Mutating a minibinder against the hydroxyacylglutathione hydrolase GloC

The target was GloC from Acetobacteraceae, a hydroxyacylglutathione hydrolase of the metallo-β-lactamase fold. Its binding site was built mostly from loops and combined histidines and aspartates with hydrophobic side chains and exposed arginines.

Target sequence: MKGWVVFMLQAQGMRLDVVPVTIARQNCSIFWEETTRTAVVIDPGGEVPHILEKIRQNDLKVEMILLTHGHFDHVGGAHDLREILSQKQREVVPVIGPAQADDFLLQGVEEQVKLFGAPDQNLKNVKVDRYLSGGEILEGAGRVFKVIIVTGHTPGHVAFFDEANKTLLAGDTLFAGTIGRTDFPYGNHDLLVREIKTKIFPLGDDIIVLPGHGRPTKIGIEKQSNPFLT

The starting binder was a helical protein of 81 residues ending in a short loop: MNRKERALFLSKELAKQLKENGGTKEEIEKVDYYLKKSRKLLKKGDLRYHGIAARAIGIAENYEALEKVTEEFRYPVFPGF

The predicted pose of the binder on its target:
Amino acid sequence: MKGWVVFMLQAQGMRLDVVPVTIARQNCSIFWEETTRTAVVIDPGGEVPHILEKIRQNDLKVEMILLTHGHFDHVGGAHDLREILSQKQREVVPVIGPAQADDFLLQGVEEQVKLFGAPDQNLKNVKVDRYLSGGEILEGAGRVFKVIIVTGHTPGHVAFFDEANKTLLAGDTLFAGTIGRTDFPYGNHDLLVREIKTKIFPLGDDIIVLPGHGRPTKIGIEKQSNPFLT
Amino acid sequence: MNRKERALFLSKELAKQLKENGGTKEEIEKVDYYLKKSRKLLKKGDLRYHGIAARAIGIAENYEALEKVTEEFRYPVFPGF
């Protein structure tokens, strides 16, 4: 799993650390540029002390925190992480994303924890610094991300596409062998399938998918063998 | 097999493999209790089944021999929050 993805990114001067967080073992990704030690954190869903320890171990300066969607296991640590990092770094570390349609989830983190009976502690609602629209470009830690709206799992779900490094931070849209669940009231299975086929598949068969849960995959593999998409 | 059916099946498989791979009597009793409670909640559509299942997963994760079944169980229960 991690060996070949890590090897490819390291050959490009880019480092990736994944911290599984919350009851859901959500993949909090930390991308950082080896020379400058600047970083981007994606979906810091909880266990902020563990995320901070990874940042400290590698002497990282976090430039931004990116959110794919408003579920508690992706956003629940973002408030505290931003506050602690902004104070330590003596500059604002912004929380960016998802799309505005997910704001009701961002303001409902504590309700989600109760609804699921989740044991996770210290998860908080987050007021983001910037909502995203499709087609926006974000730059940080030596990387350029194109923002792609991919809905069906949540109404404001975005993915972050690093074309130069052939990677997609897909959140909870496309997984190895499955797709995001759609059984919540705001979920839509047929929409998610259509959105993956029309917005993710065209990015290229060789694109590495870094999902919110589970092991990395490639678009081409899922095109051929994913039972929800074939 | 749909997500609910897979979760129900794999919860029983997890409990079985803990017994077969050296789980203590106390661990087996706790995992059986948690997974039975989690299955009951799942059948009712009560989302709290997630948190209860996690307690059983936490015990099973201490056993390298159970890595495969634990990961397979995680997918139908947790993927795509």

All structures and binding effects described here were predicted by computation, and none was measured. Each variant was made from, and compared with, the best design up to that point, called the baseline.

Pro79Phe was predicted to strengthen binding. In the binder's terminal loop, proline had only grazed the target's Phe175, Arg181 and His213, whereas phenylalanine rested against Phe175 and His213. A larger, flat side chain probably suited these rings better. This variant became the baseline.

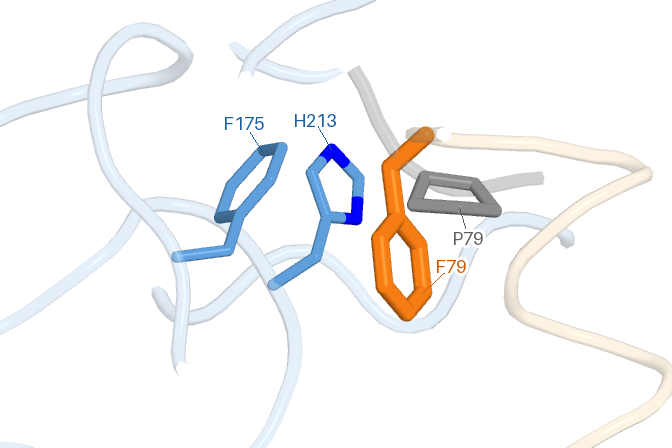
Pro79Phe beside the target's Phe175 and His213, with the old side chain gray, the new one orange and target residues blue. Only one of the repeated predictions is pictured each time, with dashes for its possible hydrogen bonds; a bond that most other predictions lack is treated as absent in the text.

Arg3Ile/Leu47Met ranked worse. Arg3, in the binder's first helix, had lain against the target's Arg181 despite their like charges and formed a salt bridge with Asp183. Isoleucine made no lasting contact. In the third helix, Met47 kept leucine's contact with the target's Phe116 but exchanged Leu115 for Phe184. Losing the arginine was a plausible cost, although the two effects could not be separated.

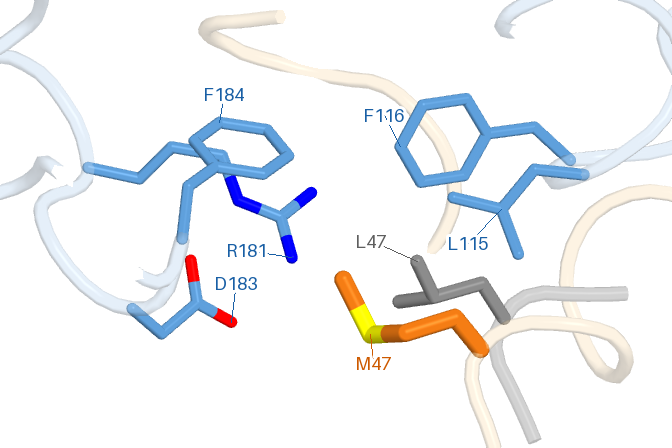
Leu47Met with the target's Leu115, Phe116, Arg181, Asp183 and Phe184.

With Arg3Thr/Leu47Glu, the modelled interaction got much weaker. The complex could not be placed reliably, so the new contacts were unknown. The variant removed the same arginine and put a charge where leucine had met the target's hydrophobic Leu115 and Phe116; either could have hurt.

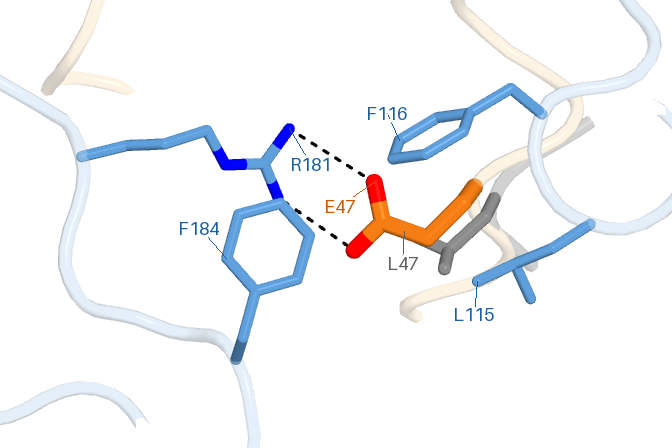
Leu47Glu with the target's Leu115, Phe116, Arg181 and Phe184.

His50Val/Phe81Val ranked about level with the baseline, which was retained. Val50, in the third helix, still touched the target's Phe116 but lacked histidine's hydrogen bond to Arg181. The binder's Tyr49 gained one there, perhaps compensating. In the baseline, the terminal Phe81 lay against the target's Ile179, His189 and Phe228. Valine touched Arg181 and Phe228 and kept the backbone hydrogen bond to Thr178.

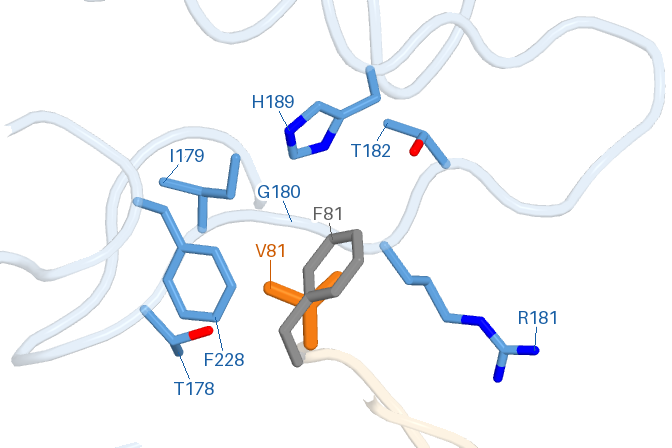
Phe81Val among the target's Thr178, Ile179, Arg181, His189 and Phe228.

Arg74Gln/Phe78His, both in the fourth helix, was computed to be strongly unfavorable. Glutamine kept the contact with the target's Arg25 while removing a like-charge pairing, which would ordinarily seem helpful. Phe78, however, had covered the target's Ile23 and Ala24, and histidine reached only Ala24. Poorer hydrophobic coverage may have contributed, but neither mutation was tried alone.

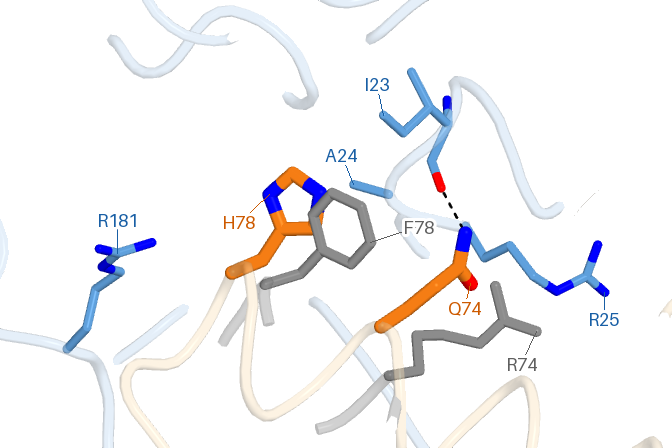
Arg74Gln and Phe78His near the target's Ile23, Ala24 and Arg25.

Gly51Leu ranked far worse. This glycine in the third helix had formed a backbone-to-backbone hydrogen bond with the target's Phe116, and the mutant gave no trustworthy arrangement of the complex. Such a close approach probably left no room for a bulky side chain.

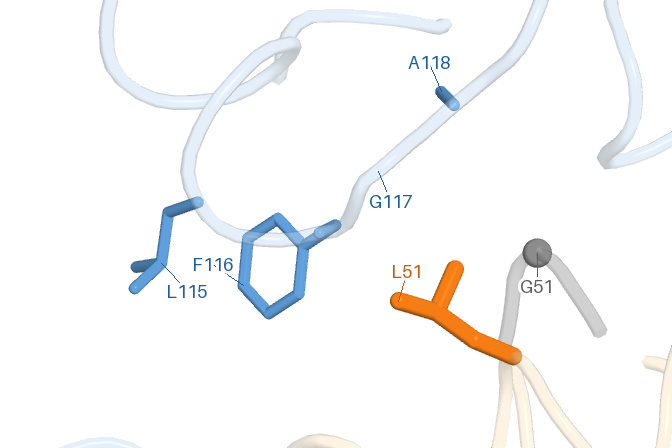
Gly51Leu beside the target's Leu115, Phe116 and Gly117.

The modelled interaction got stronger with Phe9Lys/Phe81Ile. Position 9, in the first helix, had no persistent target contact before or after. The terminal residue left the target's Thr178, Ile179, His189 and Phe228 and settled against Phe72 and Phe116, with backbone hydrogen bonds to His71 and His153. It thus returned to the region it had occupied in the starting design, while the binder's Ala54 lost contact with the target's Ile23. The branched side chain may have fitted well between the aromatic rings, though an indirect effect of Lys9 remained possible. Both mutations were carried forward.

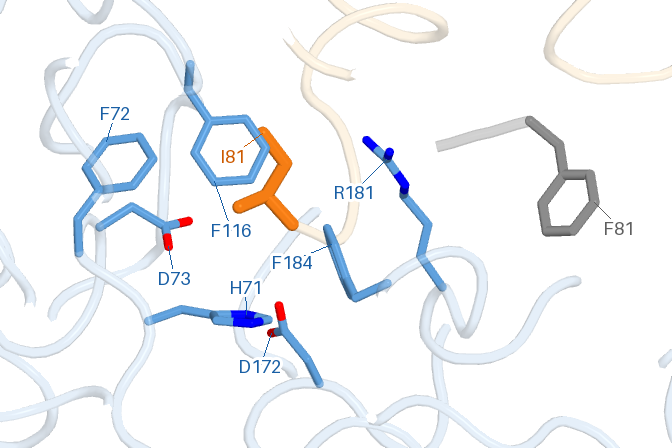
Phe81Ile near the target's His71, Phe72 and Phe116, with the old binder laid onto the new pose.

Leu47Phe/Ile81Met left predicted binding essentially unchanged. Phe47 extended leucine's contact with the target's Leu115 to Phe116, Asp183 and Phe184. Met81 preserved isoleucine's interactions and added the target's Ala24. Larger hydrophobic residues seemed tolerated, but the added contacts brought no clear gain, and the baseline stood.

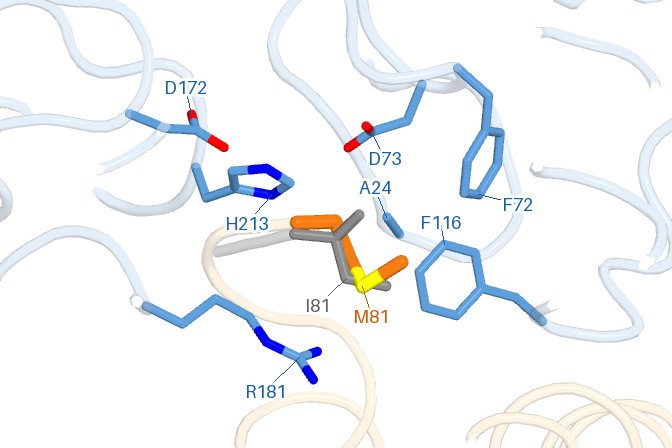
Ile81Met with the target's Ala24, Phe72, Asp73 and Phe116.

Arg3Thr alone was predicted to weaken binding greatly. Threonine lost both the contact with the target's Arg181 and the salt bridge with Asp183, presumably because it was short and uncharged. This isolated the importance of the binder's Arg3 and suggested that its removal had contributed to the earlier setbacks.

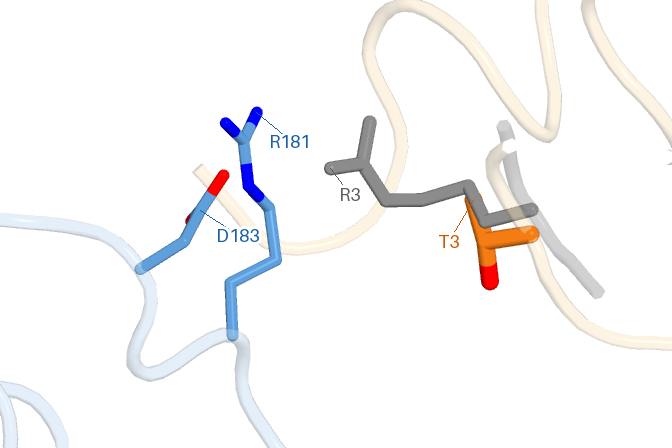
Arg3Thr opposite the target's Arg181 and Asp183.

His50Phe/Phe78Leu ranked about the same as the baseline and was not adopted. Phe50 touched the target's Ala24 and Phe116, and the binder's Tyr49 again took over the hydrogen bond to Arg181. Leu78 left the target's Ile23 and Ala24 and bonded to Arg181 through its backbone. The binder shifted, gaining a backbone hydrogen bond from its Arg48 to the target's Leu115 but losing the salt bridge from its Glu71 to the target's Arg25. Gains and losses apparently balanced.

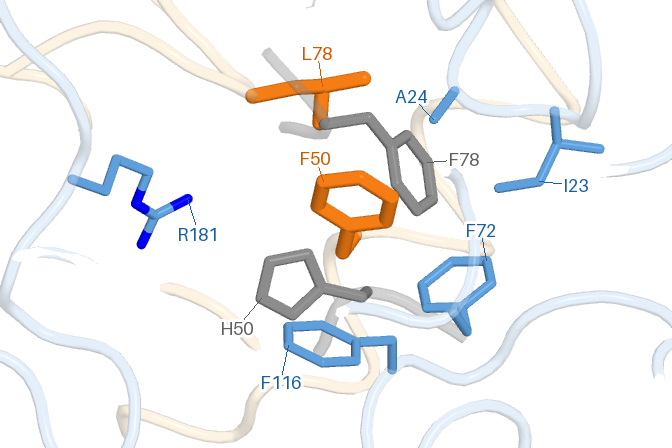
His50Phe and Phe78Leu near the target's Ile23, Ala24, Phe116 and Arg181.

For Leu47Asp/Gly80Pro, the computed effect was strongly unfavorable. Asp47 stayed by the target's Leu115, touched Phe116 and formed a salt bridge with Arg181, while the binder's Arg3 lost its close contact with that arginine. Pro80 leaned against the target's Arg181 and His213, which glycine had only brushed. Charge beside hydrophobic residues, a stiffened terminal loop, or both may have outweighed the new contacts.

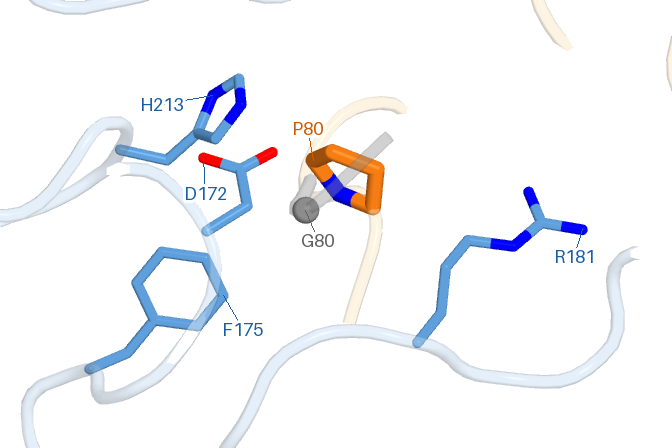
Gly80Pro with the target's Asp172, Phe175, Arg181 and His213.

Ile52Tyr/Ala54Ser, both in the third helix, ranked better. Neither residue at position 52 held a steady contact with the target. Ala54 had only skimmed the target's Ile23, Gly117 and Pro119, whereas serine formed a hydrogen bond with the Gly117 backbone. A small hydroxyl-bearing residue plausibly suited this exposed loop, although Tyr52 might have helped indirectly. The pair entered the baseline.

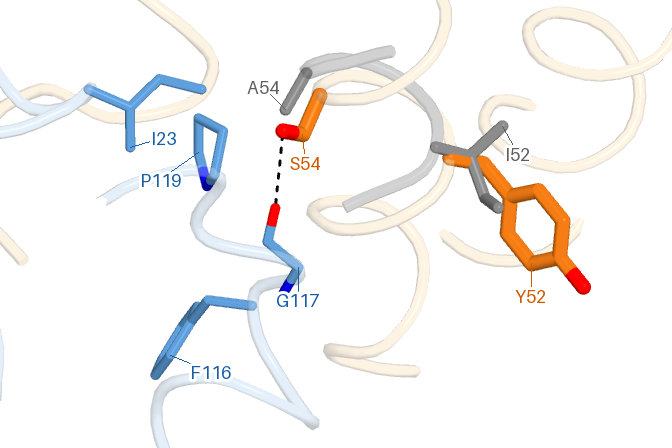
Ile52Tyr and Ala54Ser near the target's Ile23, Phe116, Gly117 and Pro119.

Arg48Lys/Phe79Pro made the modelled interaction much weaker. Position 48, in the third helix, remained only marginally in touch with the target's Leu115. Restoring proline gave up the contacts with the target's Phe175, His213 and Gly214. The binder's Ser54 also lost its hydrogen bond, and Ile81 lost contact with the target's Phe116. The result agreed with the earlier benefit of Phe79, though Lys48 could have shared the blame.

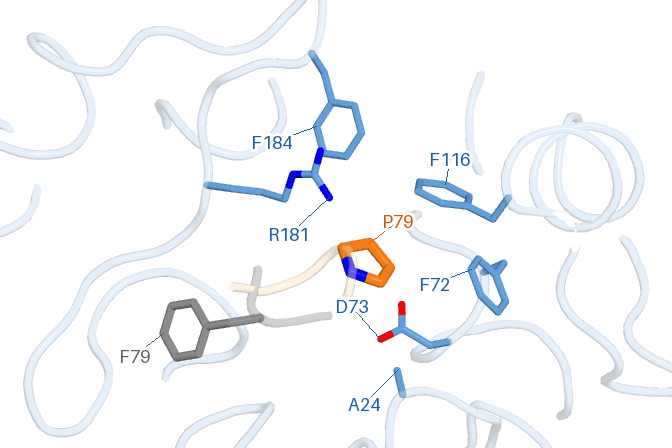
Phe79Pro with the target's Phe72, Phe116, Arg181 and Phe184, with the old binder laid onto the new pose.

Phe79Arg was predicted to weaken binding. Arginine still reached the target's Phe175 and His213 and traded Gly214 for Thr178, while the binder's last residues gained backbone hydrogen bonds. The contacts alone did not explain the decline, but a neutral aromatic ring may have suited this surface better than a flexible, charged chain.

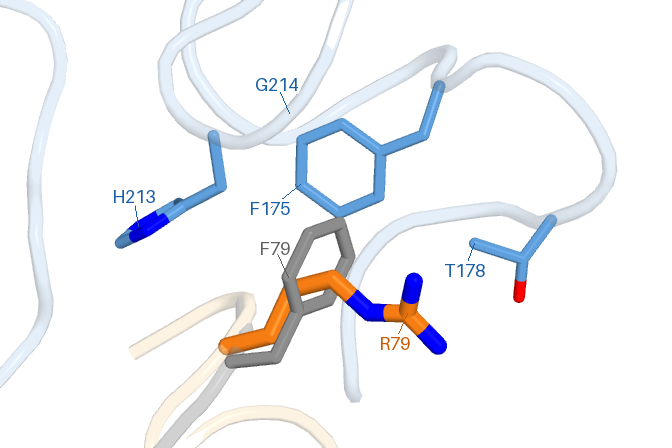
Phe79Arg with the target's Phe175, Thr178, His213 and Gly214.

Arg3Lys/Glu71Val ranked far worse. Lysine stayed against the target's Arg181 and formed a salt bridge with Asp183, but Val71, in the fourth helix, lost glutamate's salt bridge to the target's Arg25. The binder shifted, and its Ile81 came away from the target's Phe72 and Phe116. The missing glutamate was a plausible cause, although lysine was never shown to be an adequate substitute for arginine.

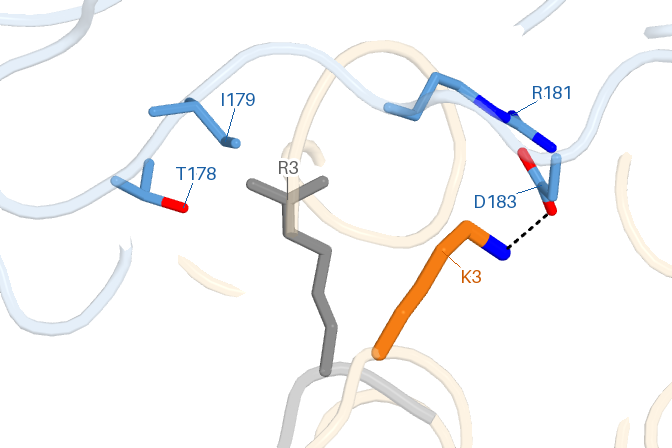
Arg3Lys with the target's Thr178, Ile179, Arg181 and Asp183.

The best design carried Phe9Lys/Ile52Tyr/Ala54Ser/Pro79Phe/Phe81Ile. It ranked far better than the start, and its interface was predicted with confidence.

Final sequence: MNRKERALKLSKELAKQLKENGGTKEEIEKVDYYLKKSRKLLKKGDLRYHGYASRAIGIAENYEALEKVTEEFRYPVFFGI

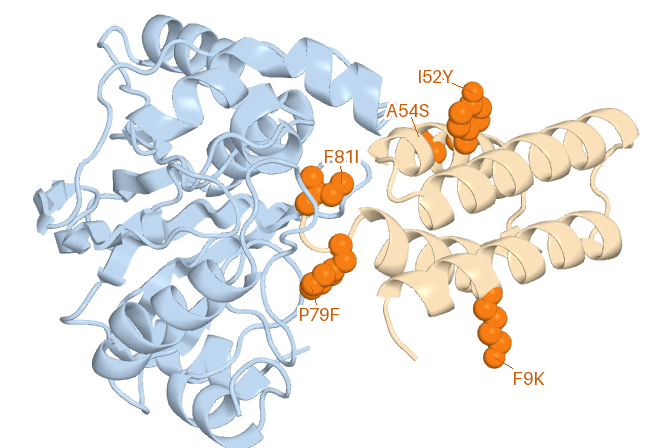
The final complex, with the target pale blue, the binder pale orange and side chains that differ from the start as orange spheres.

The predictions favored a binder with Arg3 against the target's Arg181 and near Asp183, and Gly51 allowing a close backbone approach to Phe116. They favored Phe79 against the target's Phe175 and His213, and a hydrophobic residue such as Ile81 against Phe72 and Phe116. Support from paired mutations also pointed to a hydrophobic residue at binder position 47 by the target's Leu115, Ser54 by Gly117, and Glu71 opposite Arg25. Binder position 50 appeared more permissive, and position 78 tolerated leucine alongside Phe50.

The clearest changes to avoid were a short, neutral residue at binder position 3, bulk at 51, and proline or arginine at 79. Acidic residues at 47, proline at 80 and the Arg74Gln/Phe78His pair were also suspect. Extra contacts and new salt bridges did not by themselves ensure stronger predicted binding.